The site on this AlpA family transcriptional regulator from Oxalobacteraceae poses a mixed chemical problem. Greasy side chains and exposed backbone lie among charged residues on helices and loops, so a binder has to bury the former without stranding the latter. Our binder is a 125-residue nanobody, numbered sequentially along its chain. All structures and binding effects here come from computation, and none has been measured at the bench.

The target sequence is: MKEHVMTTTRKFLRLPAVIEATGWSRATVWRKVKAGILPAPIPIGPKSVAWDAAEIAQWQQRCIDASRSIT

The starting nanobody, our first lead, is: EVQLVESGGGLVQPGGSLRLSCAASGVTSSFNAMGWFRQAPGKGREFVATHSGVKLDGRTNYADSVKGRFTISRDNAGNSVYLQMNSLRAEDTAVYYCLFSQLLPGRPFDFADYWGQGTQVTVSS

Modelled complex:
Amino acid sequence: MKEHVMTTTRKFLRLPAVIEATGWSRATVWRKVKAGILPAPIPIGPKSVAWDAAEIAQWQQRCIDASRSIT
Amino acid sequence: EVQLVESGGGLVQPGGSLRLSCAASGVTSSFNAMGWFRQAPGKGREFVATHSGVKLDGRTNYADSVKGRFTISRDNAGNSVYLQMNSLRAEDTAVYYCLFSQLLPGRPFDFADYWGQGTQVTVSS
């Protein structure tokens, strides 16, 4: 008998929501992904990507915490 | 001010190897990432590889065109990044630029980008 694993529905963010969450332009979002600053999106279709909302929220919190400790 | 010094470029035969180095000085934040971009004559600057610092997520990413041939590594103690380039092809010929991005104080999303002067890699056919 297999153990049932409860799955939590993940919320995805599309590019406009990431622009709003960072205050960056579309071009800056992609530059920061390639620079290794912003987490990379997940493919969700043939020409479609999205970000995991929890991952973006955790990234935002790390940036907030780091900005307060830089003197 | 952050300054970047790249080295390791040169002329190499197809199938050969080179190792690029980039040393960052004036680093003020452990919240940073380093990477490599390249620009071939008449083309735009394209992504090659990146290494996020451990304070971000410590991940590496590669362009599809270099996966399995190039390896990025980082010496956190020296704020240096390296690109081992194996199985070089003529299409790898470009000026390779080091990118350093770090969080500036005061605002959580205010990252500054710094670029090296570039080092020429030429793969002769």

The first mutant carries S to K at position 52 and P to Q at position 105, and its predicted affinity falls far below the current lead's. In the lead, S52 of CDR2 hydrogen-bonds to the backbone of target G36, while P105 of CDR3 rests on target I70. The mutant has no reliable docked position. Lysine may be too long for that close hydrogen bond, and losing proline may loosen the loop.

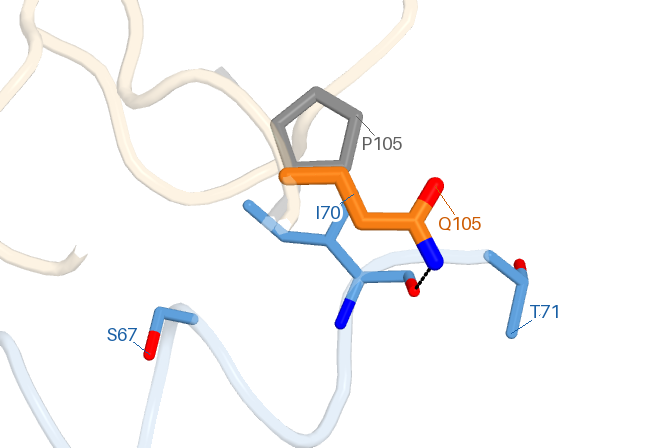
P to Q at position 105 near target S67, I70 and T71, with the old side chain gray, the new one orange and target residues blue. Only one of the repeated predictions is pictured each time, with dashes for its possible hydrogen bonds; the discussion ignores those that don't recur across predictions.

Carrying N to F at position 32 and L to P at position 99, the binder is severely impaired in predicted binding. Its N32 only grazes target I37, and its L99 lies against target A35; neither replacement can be placed with confidence. Proline removes a backbone NH at the base of CDR3, which could distort the loop, though the new ring in CDR1 may also crowd its neighbors.

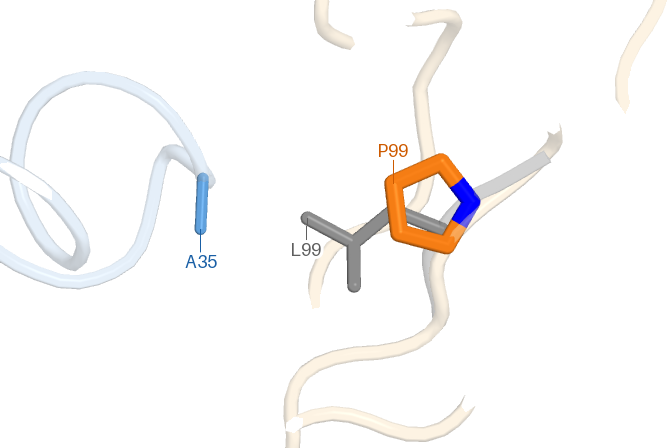
L to P at position 99 beside target A35, with the mutant laid onto the earlier pose.

It would seem that T to Y at position 50 with P to D at position 105 leaves modelled affinity much lower. Binder T50 hydrogen-bonds to the backbone of target A35, whereas tyrosine spreads across K34, A35 and G36 without that bond. Binder D105 still meets target I70, and S101 gains a hydrogen bond to target K32, but binder A33, S52 and L99 lose their hold on target G36 and A35. The ring probably props the surfaces apart.

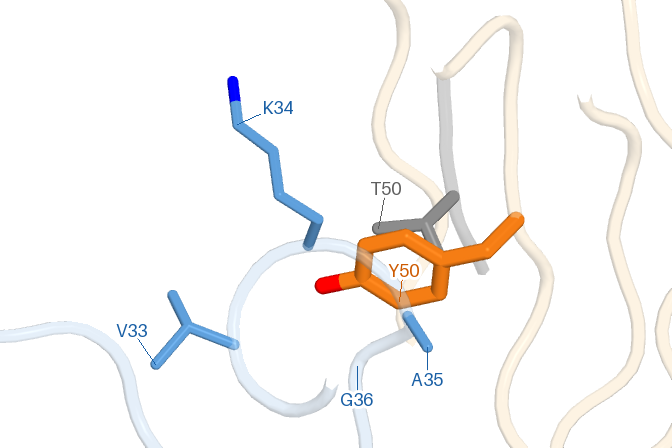
T to Y at position 50 against target K34, A35 and G36.

With S to V at position 52 and P to L at position 108, the computed interaction loses a great deal of strength, and no dependable pose emerges. Valine lacks the hydroxyl that reaches target G36, and leucine replaces a rigid ring seated on target C63 and I64. Either loss could be responsible.

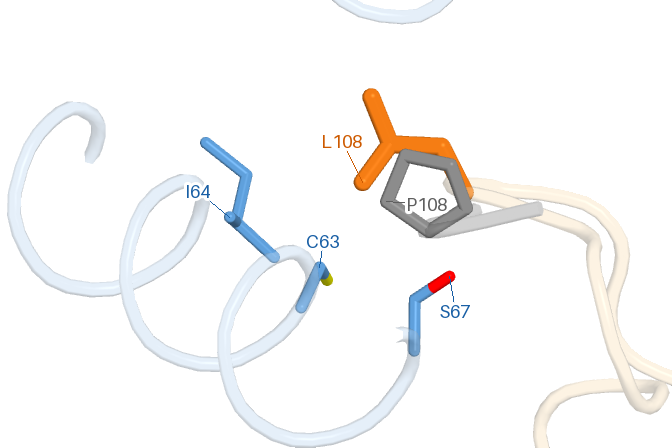
P to L at position 108 near target C63, I64 and S67.

In the modelled complex, S to F at position 101 with L to S at position 103 binds far less favorably than the current lead. Binder S101 sits against target I37, and L103 covers target A66, S67 and I70. The mutant's placement is uncertain, but I suspect that it crowds the first spot and uncovers the second.

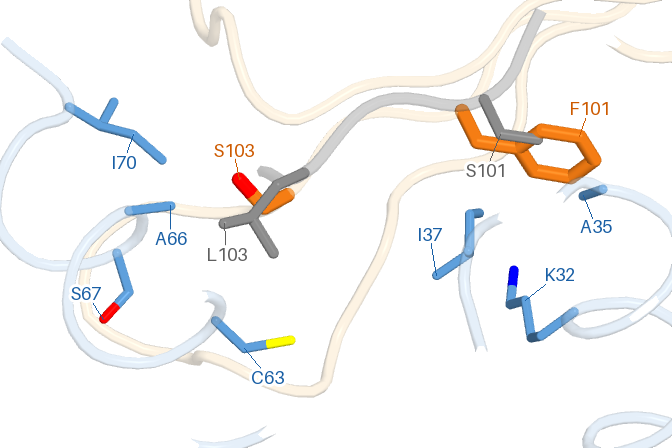
S to F at position 101 and L to S at position 103, near target I37, A66, S67 and I70.

The mutant with L to G at position 104 and G to A at position 106 is predicted to bind much less strongly and finds no convincing pose. The original residues merely brush target I70 and S67, respectively, so contacts explain little. Moving a glycine may change the shapes open to CDR3.

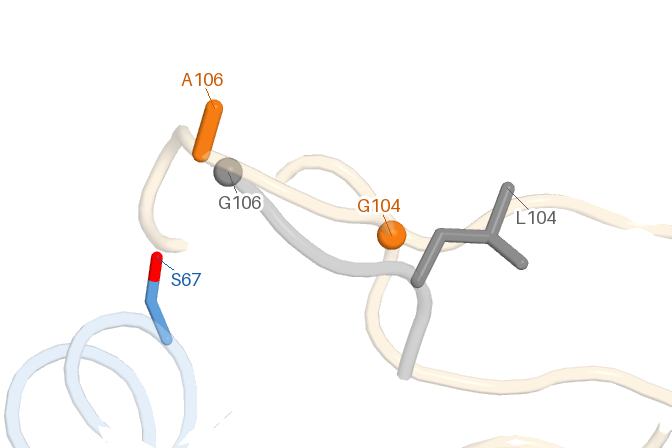
L to G at position 104 and G to A at position 106, near target S67.

Introducing F to I at position 31 and V to W at position 54 raises predicted affinity above the current lead's. Binder F31 touches target R62, C63 and A66, while isoleucine keeps only A66, and neither residue at position 54 makes a lasting contact. The contacts do not explain the gain, and neither mutation can take sole credit. Both are carried forward in the new lead.

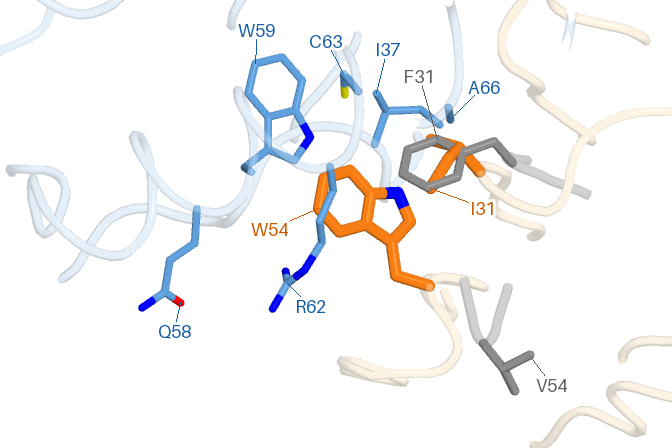
F to I at position 31 and V to W at position 54, near target W59, R62, C63 and A66.

Carrying W to T at position 54 and G to Q at position 106, the binder is greatly impaired in modelled binding. Position 54 still has no steady partner, and glutamine skims target S67 as glycine does. Binder F109, however, loses target T22, so the effect may be indirect, through loop shape.

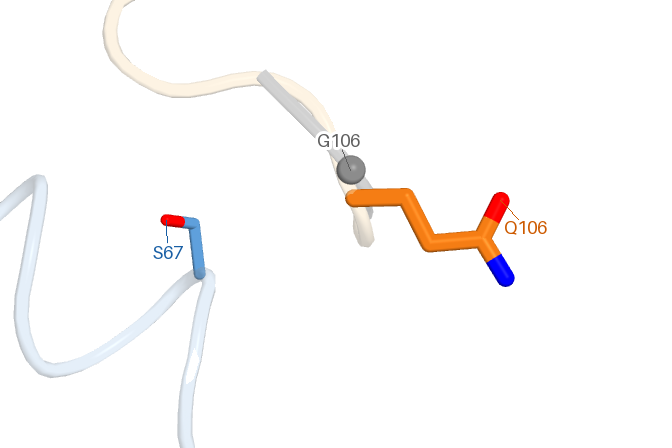
G to Q at position 106 beside target S67.

It appears that L to I at position 99 with L to I at position 103 leaves predicted affinity far lower, with no trustworthy pose. In the lead these leucines meet target A35 and target A66 and S67, respectively. Isoleucine is just as greasy but branches closer to the backbone, suggesting that shape matters in at least one of these places.

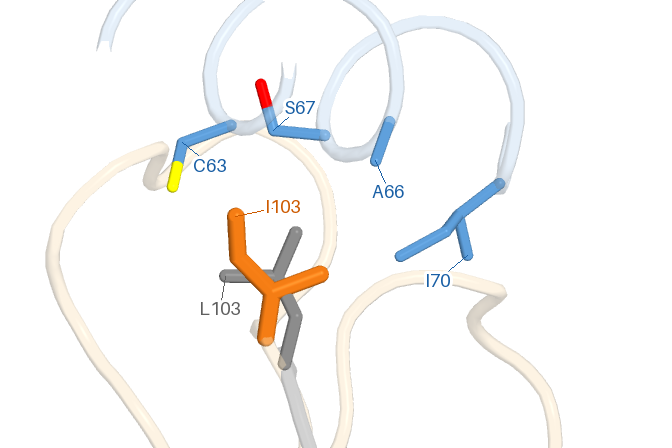
L to I at position 103 near target A66, S67 and I70.

After S to M at position 29 and L to F at position 103, the computed interaction is much weaker and the docking is unresolved. Binder S29 has no persistent contact, which makes L103, on target A66 and S67, the likelier culprit. Smaller, differently branched and aromatic replacements have all fared badly there, although always alongside another mutation.

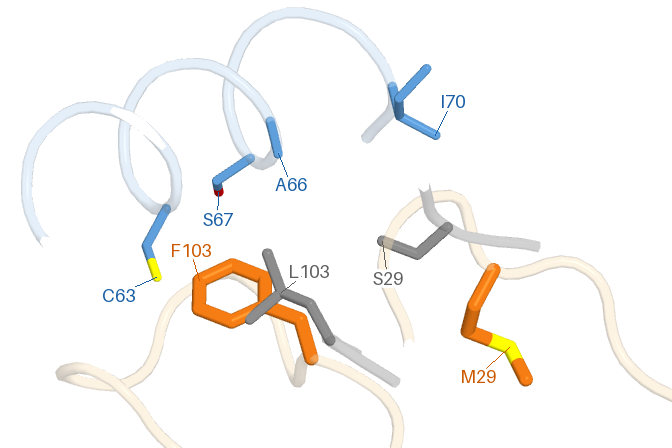
S to M at position 29 and L to F at position 103, with target C63, A66, S67 and I70.

Modelled with the target, S to R at position 30 with W to I at position 54 binds less favorably than the current lead. Neither position holds a steady contact before or after, so the cause is unclear. Both mutants that remove the binder's W54 do worse, which hints that it contributes.

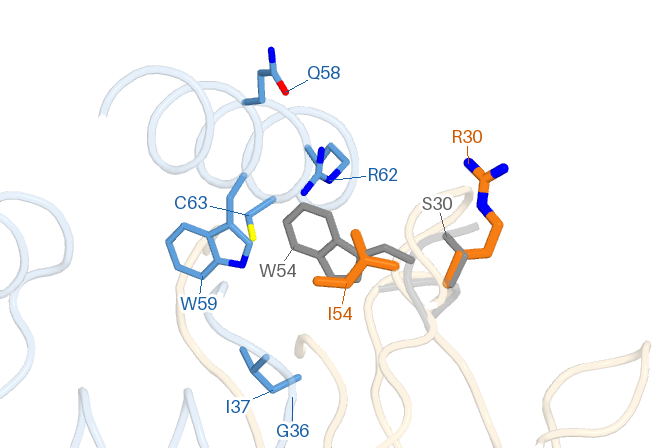
S to R at position 30 and W to I at position 54, with target I37, W59 and R62.

The mutant with T to S at position 50 and L to A at position 99 is expected to bind far less strongly, and cannot be docked reliably. In the lead, binder T50 hydrogen-bonds to the backbone of target A35 and G36, and L99 leans on A35. Serine keeps the hydroxyl, but both mutations strip carbon from around the same target turn, plausibly loosening the fit.

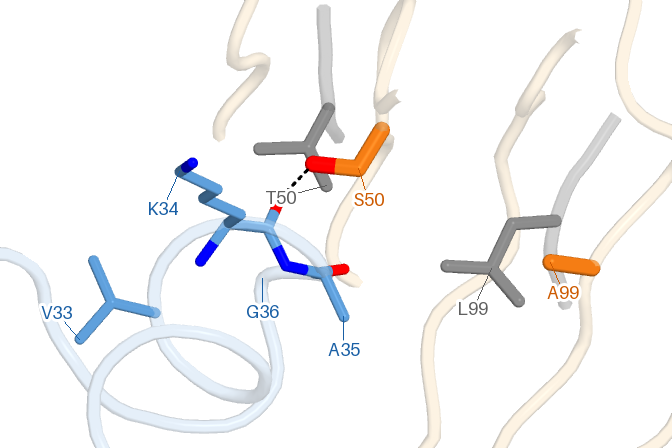
T to S at position 50 and L to A at position 99, near target K34, A35 and G36.

Combining I to V at position 31 with F to G at position 111 sharply decreases predicted affinity. Valine keeps target A66 and adds C63, but glycine gives up the ring's contacts with target W24, I37 and C63, only grazing K32. The binder shifts, gaining hydrogen bonds to target K32 while its A33 and T50 lose contacts with target G36 and its F37 leaves target K34. The missing aromatic anchor is the likely cause.

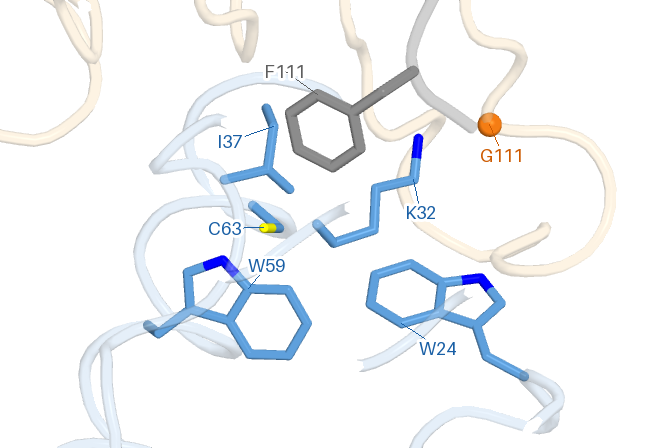
F to G at position 111 among target W24, K32, I37 and C63.

Carrying T to S at position 50 and G to E at position 106, the binder is heavily impaired in computed binding and has no settled pose. Threonine's methyl may help seat it against target G36. Binder G106 scarcely reaches target S67, yet each replacement has come with a large loss, perhaps because the loop needs glycine's backbone freedom.

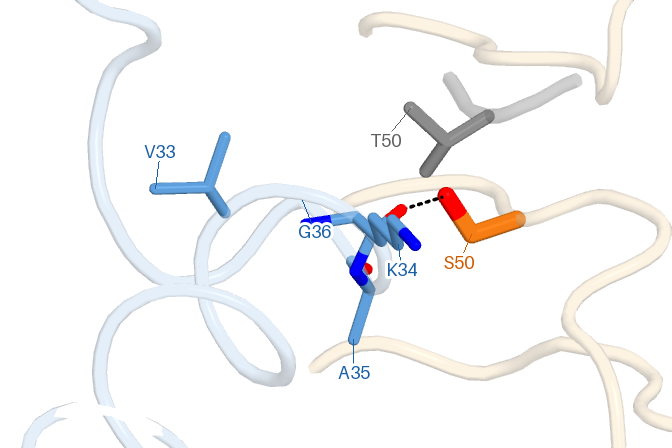
T to S at position 50 beside target K34, A35 and G36.

It would seem that K to L at position 55 with R to G at position 107 leaves predicted affinity higher. Binder K55 has no stable contact, whereas leucine nestles against target I37, W59 and C63 and its backbone hydrogen-bonds to target R62. Binder W54 gains a backbone hydrogen bond to that arginine, D57 forms a salt bridge with it, and L56 reaches target P39, although F111 loses target W24. Position 107 just brushes target S67 either way. Filling a greasy patch and removing positive charge near R62 is an attractive explanation, but the glycine may contribute too. This mutant becomes the current lead.

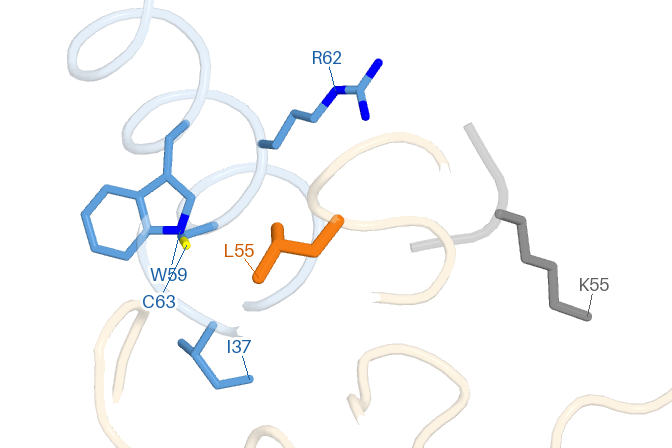
K to L at position 55 against target I37, W59, R62 and C63, with the old binder laid onto the new pose.

With T to S at position 50 and L to I at position 55, the modelled interaction loses strength against the current lead. Isoleucine retains target I37 but not W59, C63 or the backbone bond to R62. Serine's hydrogen bond goes to the backbone of target K34 instead of A35, and binder A33 and F37 lose target G36 and K34. Even these conservative swaps appear to disturb the fit.

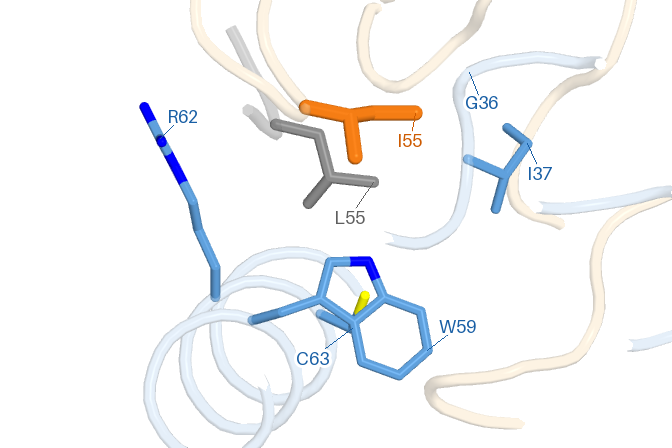
L to I at position 55 near target I37, W59, R62 and C63.

In the computed complex, L to A at position 56 with F to Y at position 109 binds much less favorably. Alanine loses target P39 and only skims R62. Tyrosine keeps most of the ring's contacts and hydrogen-bonds to target Q60, but gives up C63 and the backbone bond to W24. Binder W54 moves onto target W59 while L55 loses I37, W59 and its bond to R62, so the new contacts seem poor compensation.

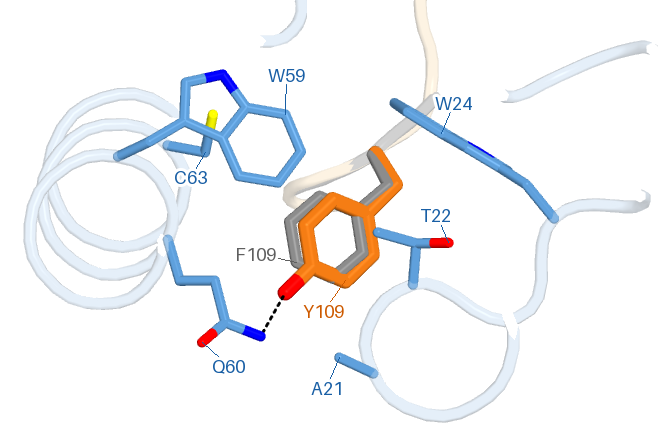
F to Y at position 109 among target T22, W24, W59, Q60 and C63.

The best design overall carries F to I at position 31, V to W at position 54, K to L at position 55 and R to G at position 107. It is predicted to bind far better than the start, with a confidently modelled interface.

Its sequence is: EVQLVESGGGLVQPGGSLRLSCAASGVTSSINAMGWFRQAPGKGREFVATHSGWLLDGRTNYADSVKGRFTISRDNAGNSVYLQMNSLRAEDTAVYYCLFSQLLPGGPFDFADYWGQGTQVTVSS

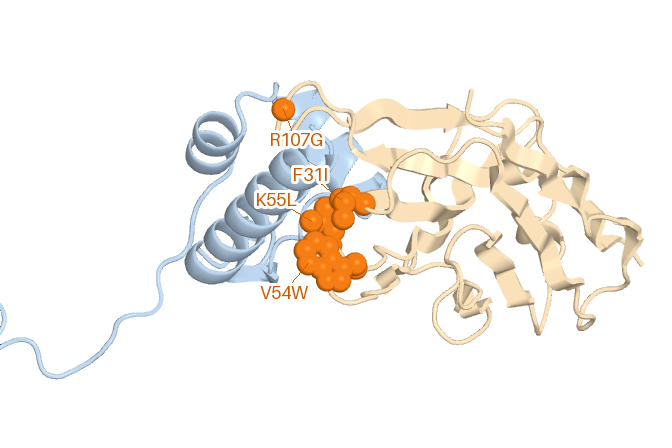
The final complex, with the target pale blue, the binder pale orange and the side chains that differ from the start as orange spheres.

The predictions favor well-fitted hydrophobic side chains on the target's W24, I37, W59 and C63 surface, supplied by binder F109, F111 and L55. They favor leucine at binder position 103 over target A66, S67 and I70, and at position 99 against target A35. Along the backbone of target A35 and G36, small hydroxyl-bearing residues do best, namely the binder's T50 and S52. Charges lie around this core, with binder D57, R59 and D113 pairing with target R62, E55 and K32, respectively. The better designs also have I31 and W54 and retain P105, G106 and P108, the last three probably shaping CDR3. As far as paired mutations can tell us, the things to avoid are bulk against the target's G36 turn, trimming the hydrophobic anchors, and assuming that isoleucine can stand in for leucine.